Q: The target is 4-hydroxy-tetrahydrodipicolinate synthase from Staphylococcus aureus: THLFEGVGVALTTPFTNNKVNLEALKAHVNFLLENNAQAIIVNGTTAESPTLTTDEKELILKTVIDLVDKRVPVIAGTGTNDTEKSIQASIQAKALGADAIMLITPYYNKTNQRGLVKHFEAIADAVKLPVVLYNVPSRTNMTIEPETVEILSQHPYIVALKDATNDFEYLEEVKKRIDTNSFALYSGNDDNVVEYYQRGGQGVISVIANVIPKEFQALYDAQQSGLDIQDQFKPIGTLLSALSVDINPIPIKALTSYLGFGNYELRLPLVSLEDTDTKVLREAYDTFKAGENE

The starting minibinder has 84 residues: MTLFEEARAALEKQLRRMRRHEAPEWNIRSYLEIAMKFLNEAQARDDSDADDVEERKENLRRRLALFLKKFELFAKQRRGDDDD

The two are predicted to dock like this:
Amino acid sequence: THLFEGVGVALTTPFTNNKVNLEALKAHVNFLLENNAQAIIVNGTTAESPTLTTDEKELILKTVIDLVDKRVPVIAGTGTNDTEKSIQASIQAKALGADAIMLITPYYNKTNQRGLVKHFEAIADAVKLPVVLYNVPSRTNMTIEPETVEILSQHPYIVALKDATNDFEYLEEVKKRIDTNSFALYSGNDDNVVEYYQRGGQGVISVIANVIPKEFQALYDAQQSGLDIQDQFKPIGTLLSALSVDINPIPIKALTSYLGFGNYELRLPLVSLEDTDTKVLREAYDTFKAGENE
Amino acid sequence: MTLFEEARAALEKQLRRMRRHEAPEWNIRSYLEIAMKFLNEAQARDDSDADDVEERKENLRRRLALFLKKFELFAKQRRGDDDD
Repeated sequence: THLFEGVGVALTTPFTNNKVNLEALKAHVNFLLENNAQAIIVNGTTAESPTLTTDEKELILKTVIDLVDKRVPVIAGTGTNDTEKSIQASIQAKALGADAIMLITPYYNKTNQRGLVKHFEAIADAVKLPVVLYNVPSRTNMTIEPETVEILSQHPYIVALKDATNDFEYLEEVKKRIDTNSFALYSGNDDNVVEYYQRGGQGVISVIANVIPKEFQALYDAQQSGLDIQDQFKPIGTLLSALSVDINPIPIKALTSYLGFGNYELRLPLVSLEDTDTKVLREAYDTFKAGENE
Repeated sequence: MTLFEEARAALEKQLRRMRRHEAPEWNIRSYLEIAMKFLNEAQARDDSDADDVEERKENLRRRLALFLKKFELFAKQRRGDDDD
């Protein structure tokens, strides 16, 4: 099954004075639901997961699950580079009511493809929730080879890949080996979605959709209707170029805070953009919204 | 029984289970979209006289079984019990 089609949102974590701002979190999630987000991904990379405590992750996840109230899937990022810790986090996410988990490949310590299979299957078998695999070599210095994706796709609980490789040869090799009716391919790169959808991807787990969920989902819907979406993408692409000024989630939080979803605050080692860059990015957002209102 | 009728029966059985256990609307919508793809393919195989049609029918049966297995496991997890 596909957990969703179209745009899943990699939710940011709003802080105020170095504390999770639950009021802002709820306002942001309500905004996403009102604007046609198809899934909410909680406690992933965009959430600054490495600097959240276990208690904070649980509080955030429970708050989002309760607020969403089964309207869309809530997918919890629970993967680490340690199989046992990943199992424990995933069991807790299930107990809190998550619909699925997302598991990044091991980072830093690395492993081989046989190790990846054993790692992911051990977690899936222990937790018994749907699993989204997350392949992001630029952050992990690991990849999930297409043949390994094939093996994992046959596991009853492993249902999707978040493909952040930005490599269409990789996508084609994976497509040859899997049945997309029972294993979804989601882009992990906002800027490649036009081609990713043209090549048969089922959606995106998106950063930009934190602030333009309706417009980003409308792009997917237009593609599914058979429309040429290049012109519709152009203004989104301009905003994506502005967001590339620094490392995710530094720029996107300049925009979520601009919309009123918490302070523009990150936790070390991440720091906010300098004021000049923040202003330029927020002006790019205003220009985008002015064009959408015409 | 045709492959279409076989597939439809299996897909309808699972849909009835989803309704009985009050699956969320997004889950039912996603299921139905994929179910229609399987049914369209099944009809194409029933209409075909290609030399490899029986191999293609068996391939569809295996893929449908995996799809339904994944869905059955989702439904069981959400109920928190075994009612099958």

Where do they meet?

A: Mostly on target loops: the N-terminal residues Thr1 to Glu5 and the stretches around Lys70, Asp99, Pro130, Pro156 and Ser182. Both chains have a Lys70. All structures and outcomes here are computed predictions, plausible but untested by experiment.

Q: What does the first trial, Pro24Gln + Leu73Phe in the binder, do?

A: Predicted binding is greatly reduced. Binder Pro24, in a loop, rests against target Lys70, and Leu73, in helix 3, against target Pro156 and Tyr157. The variant has no reliable placement, so its contacts are unknown and neither replacement can be singled out.

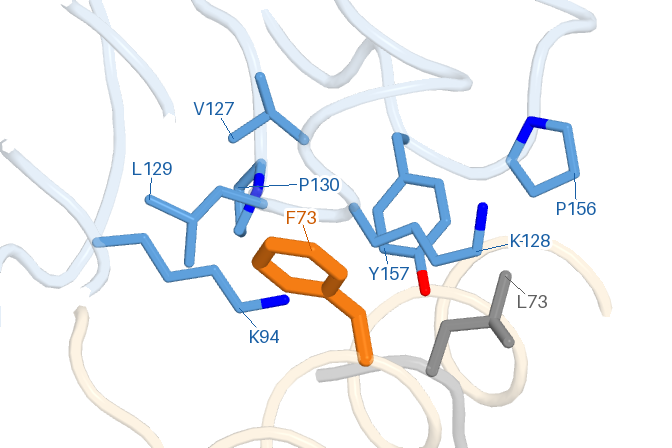
Leu73Phe overlaid on the earlier pose near target Pro156 and Tyr157, with the old side chain gray, the new one orange and target residues blue. Here and below, any dashes link polar atoms that lie close in one sampled model; only those that persist from model to model count as bonds in the text.

Q: And Pro24Ala + Phe74Tyr?

A: The calculation strongly disfavors it. Binder Phe74, in helix 3, lies against target Thr1, Pro130 and Val159. An added hydroxyl may suit that largely nonpolar patch poorly, but the proline changes too, and no dependable pose emerges to settle the matter.

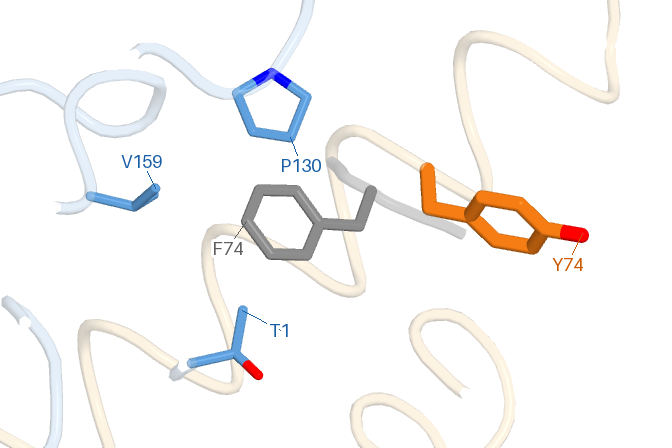
Phe74Tyr overlaid on the earlier pose beside target Thr1, Pro130 and Val159.

Q: What about Lys70Glu alone, in helix 3?

A: It is predicted to weaken binding sharply. The binder's lysine lies along target Pro156 and hydrogen-bonds to the backbone of Ser153, Ile158 and Ser182. Its positive tip presumably donates to carbonyl oxygens, which a shorter, negative glutamate would repel. The variant finds no convincing position.

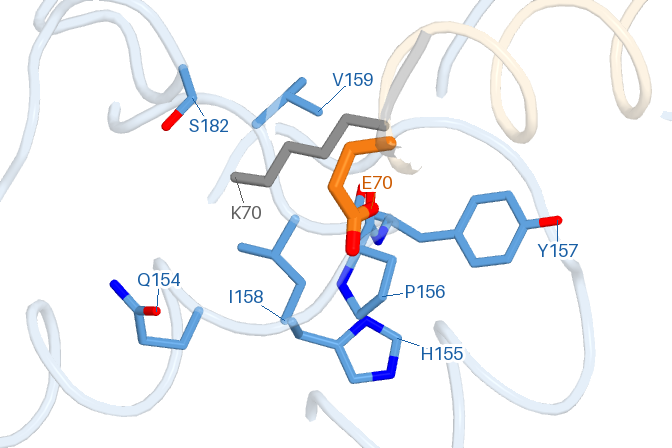
Lys70Glu overlaid on the earlier pose near target Pro156, Ile158 and Ser182.

Q: How does Asn27His + Lys70Met fare?

A: It is expected to hurt badly, and its placement is uncertain. Binder Asn27, in helix 2, only grazes target Thr1. Methionine keeps much of lysine's reach but cannot donate its hydrogen bonds, a likely cause that the pair does not isolate.

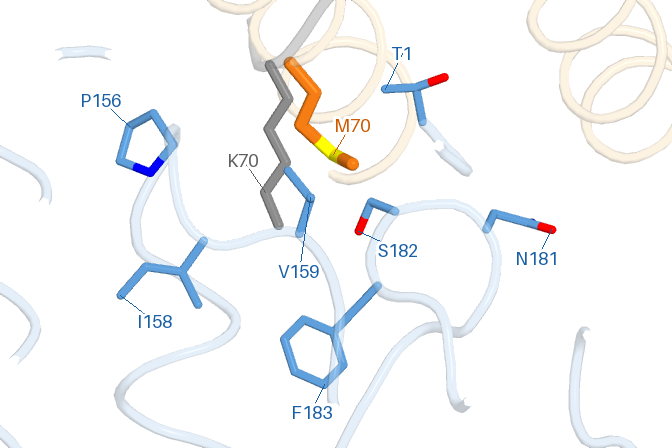
Lys70Met overlaid on the earlier pose near target Pro156, Ile158 and Ser182.

Q: What happens with Ser30Asn, in helix 2?

A: Predicted binding is greatly improved. Serine hydrogen-bonds to the backbone of target His2, whereas asparagine bonds to that of both His2 and Leu3. Its longer amide, both donor and acceptor, seems well matched to this exposed backbone. Binder Trp26 also gains contact with target Leu3. This becomes the best design so far, and Asn30 carries forward.

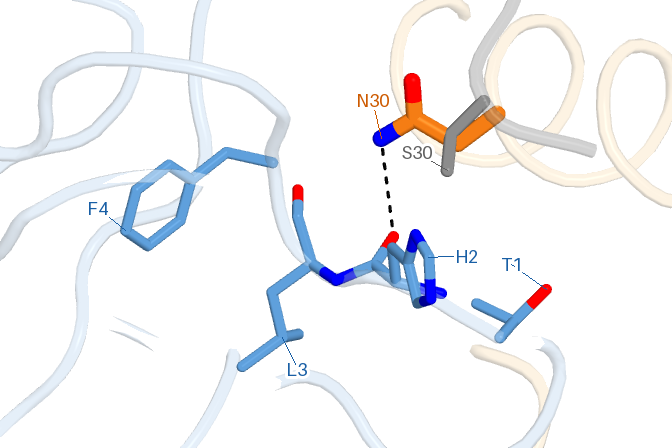
Ser30Asn beside target His2 and Leu3.

Q: On that background, what does Phe71Tyr + Leu73Glu do?

A: The variant is predicted to bind far more weakly. Neither helix 3 residue holds a steady target contact in the best design so far, and the variant cannot be placed reliably, so contacts do not explain the loss.

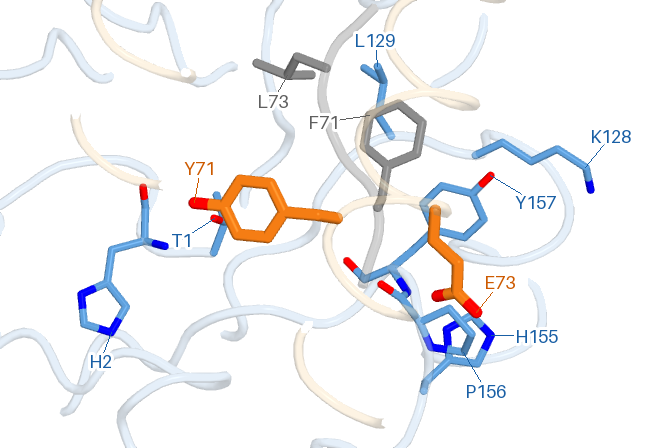
Phe71Tyr + Leu73Glu overlaid on the earlier pose near target Thr1, Pro156 and Tyr157.

Q: And Lys70Val + Phe71Leu?

A: It is heavily disfavored by the calculation. The binder shifts to another pose, with Val70 against target Ser241 and Ala242. Short, nonpolar valine cannot reproduce the lysine's bonds to target Ser153 and Ile158, which may explain the move. Binder position 71 has no stable contact before or after.

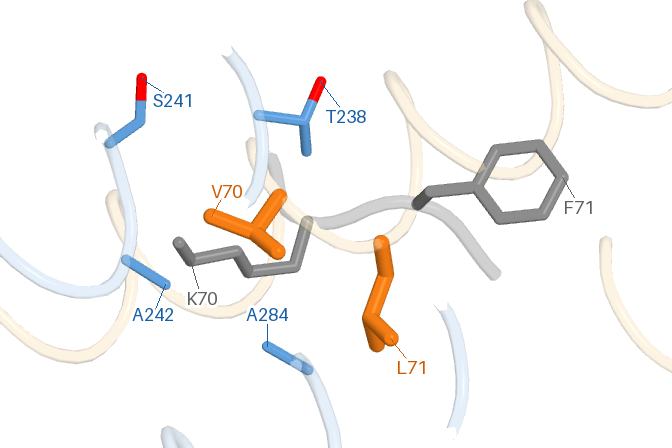
Lys70Val + Phe71Leu near target Ser241 and Ala242, with the earlier binder overlaid on the variant's pose.

Q: What comes of Leu66Tyr + Leu73Ile?

A: Predicted binding is much reduced. Binder Leu66, in helix 3, nestles against target Gln154 and Ser182, while Leu73 has no lasting contact. Tyrosine could be too bulky there, but with two replacements and no trustworthy pose, that is conjecture.

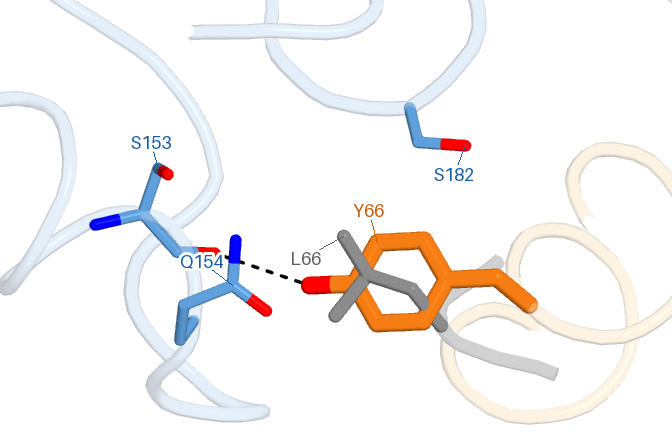
Leu66Tyr beside target Ser153, Gln154 and Ser182.

Q: How about Leu66Thr + Lys70Asn?

A: This is expected to hurt severely. Both side chains get shorter, so they may lose the leucine's contact with target Gln154 and Ser182 and the lysine's reach to the target backbone. No reliable pose shows what replaces those contacts.

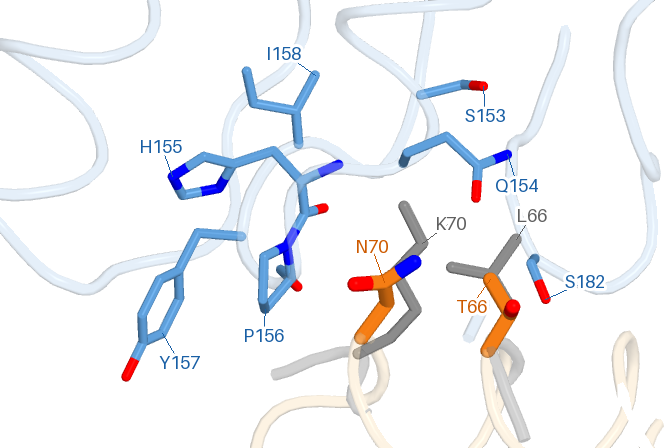
Leu66Thr + Lys70Asn overlaid on the earlier pose near target Gln154, Ile158 and Ser182.

Q: What is the outcome for Phe71Ala + Phe74Met?

A: The pair is predicted to strengthen binding greatly. In the Asn30 design, neither phenylalanine touches the target steadily. Now Met74 settles against target Thr1, Leu3 and Pro130, while Ala71 brushes Thr1. Flexible methionine may fit better than a rigid ring, and alanine may make room, but their shares cannot be separated. Both join the best design so far.

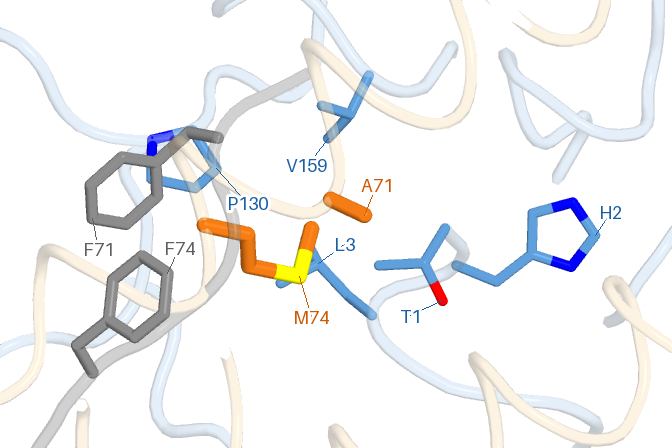
Phe71Ala + Phe74Met near target Thr1, Leu3 and Pro130, with the earlier binder overlaid on the variant's pose.

Q: And Arg45Ile + Arg78Tyr?

A: It is expected to help. Binder Arg78, in the loop after helix 3, only skims target Lys70. Tyrosine leans on that lysine and hydrogen-bonds to target Asp99, and binder Pro24 gains contact with the same lysine. A neutral ring plausibly suits a positive neighbor better than arginine does. Binder position 45, in helix 2, has no steady contact either way, though it could contribute indirectly. Both replacements are kept.

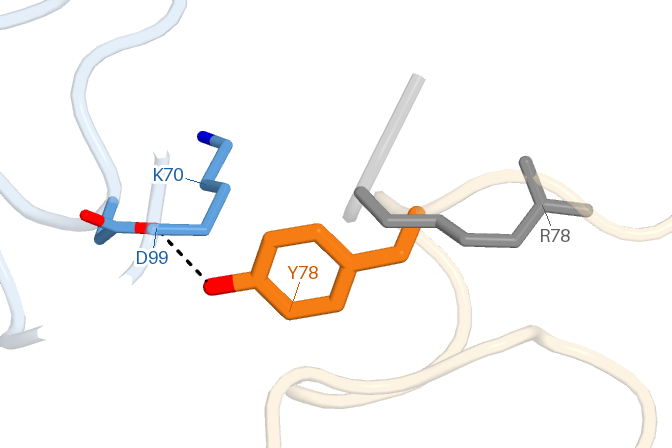
Arg78Tyr beside target Lys70 and Asp99.

Q: What does Pro24Tyr + Gln77Arg do?

A: Predicted binding is sharply reduced. Tyr24 keeps the contact with target Lys70 and adds a hydrogen bond. However, binder Gln77, in helix 3, bonds to the backbone of target Asp99 and rests on Asp99 and Leu129, whereas arginine merely grazes that area. Binder Trp26 and Met74 also lose target Leu3, and Tyr78 loses target Lys70. Either arginine's length or the loss of proline's rigidity might loosen the fit.

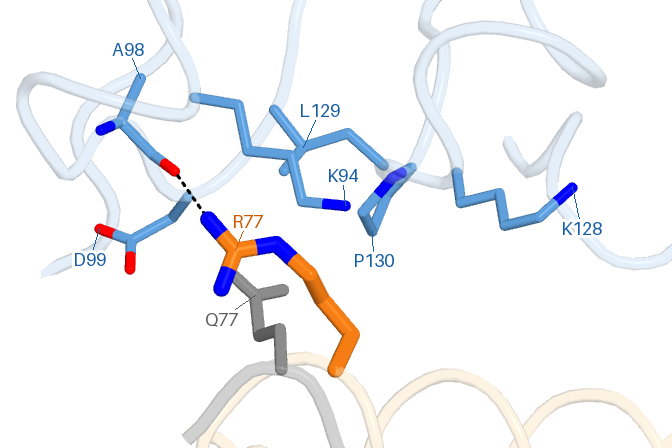
Gln77Arg near target Asp99, Lys128 and Leu129.

Q: How does Ala71Glu + Leu73Ala compare?

A: Predicted binding is essentially unchanged. Glu71 turns a glancing contact with target Thr1 into a closer one with a hydrogen bond, while Ala73 keeps target Tyr157 but gives up Pro156. Binder Met74 loses target Leu3, and Tyr78 loses target Lys70. Gains and losses may cancel, and neither replacement is kept.

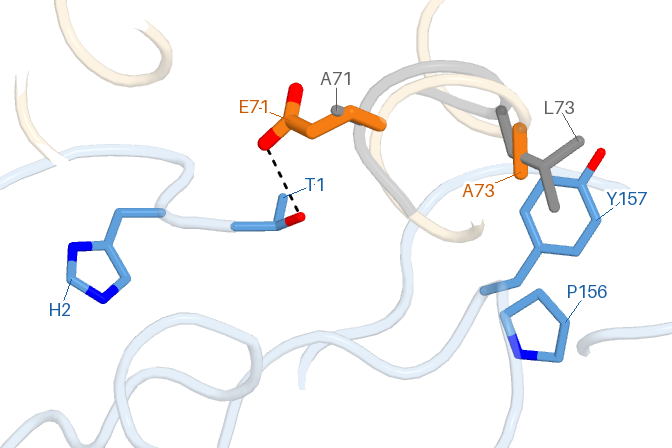
Ala71Glu + Leu73Ala beside target Thr1, Pro156 and Tyr157.

Q: What about Glu33Arg + Asn40Asp, both in helix 2?

A: The calculation shows no real preference. Binder Glu33 sits near the like-charged target Glu5, and arginine makes a salt bridge there. Binder position 40 has no steady contact in either form. The contacts do not explain the lack of gain, though exposed salt bridges often add little. The pair is not carried forward.

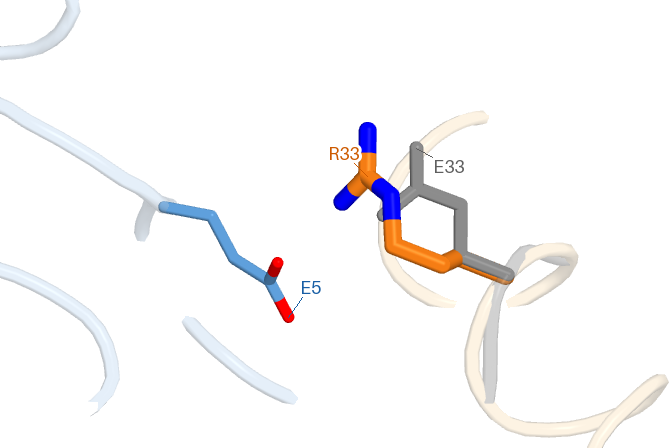
Glu33Arg beside target Glu5.

Q: And Asn27Thr + Lys70Asn?

A: It is predicted to bind more weakly. Binder Thr27 grazes target Thr1, as asparagine does. Asn70 hydrogen-bonds to the backbone of target Thr1 and Pro156 in place of Ser153, Ile158 and Ser182. Binder Leu66 gains target Pro156, but Met74 loses target Leu3. A short, neutral amide seems an incomplete substitute for lysine, although this trial does not isolate it.

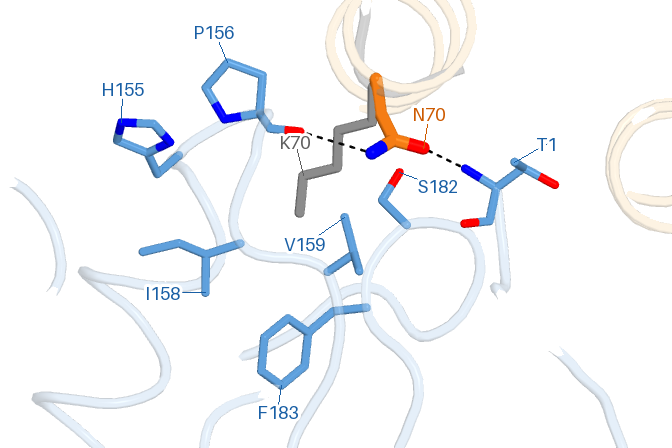
Lys70Asn near target Thr1, Pro156, Ile158 and Ser182.

Q: Which design is best overall?

A: The one with Ser30Asn + Arg45Ile + Phe71Ala + Phe74Met + Arg78Tyr, predicted to bind far more tightly than the start: MTLFEEARAALEKQLRRMRRHEAPEWNIRNYLEIAMKFLNEAQAIDDSDADDVEERKENLRRRLALFLKKAELMAKQYRGDDDD

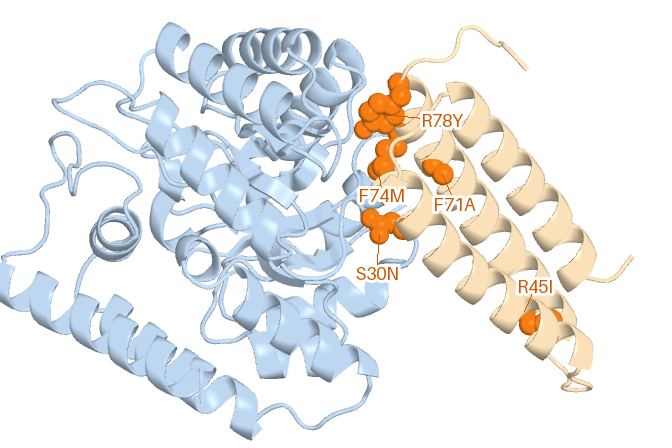
The whole final complex, with the target pale blue, the binder pale orange and side chains that differ from the start as orange spheres.

Q: What does this target want from a binder?

A: The predictions favor side chains that hydrogen-bond to its exposed backbone. The clearest cases, each supported by a lone replacement, are a long, positive lysine at binder position 70 and an asparagine amide at 30. Binder Trp26 and Gln77 also bond to target backbone while resting against the surface.

On evidence from pairs, the predictions also favor flexible, nonpolar methionine at binder position 74 with a small alanine at 71, and tyrosine at 78, alongside Ile45, to bridge target Lys70 and Asp99. They argue against acidic, nonpolar or shorter residues at binder position 70 and, less certainly, against disturbing binder Pro24, Leu66 or Gln77. An extra hydrogen bond or salt bridge need not improve predicted binding, especially when neighboring contacts are lost.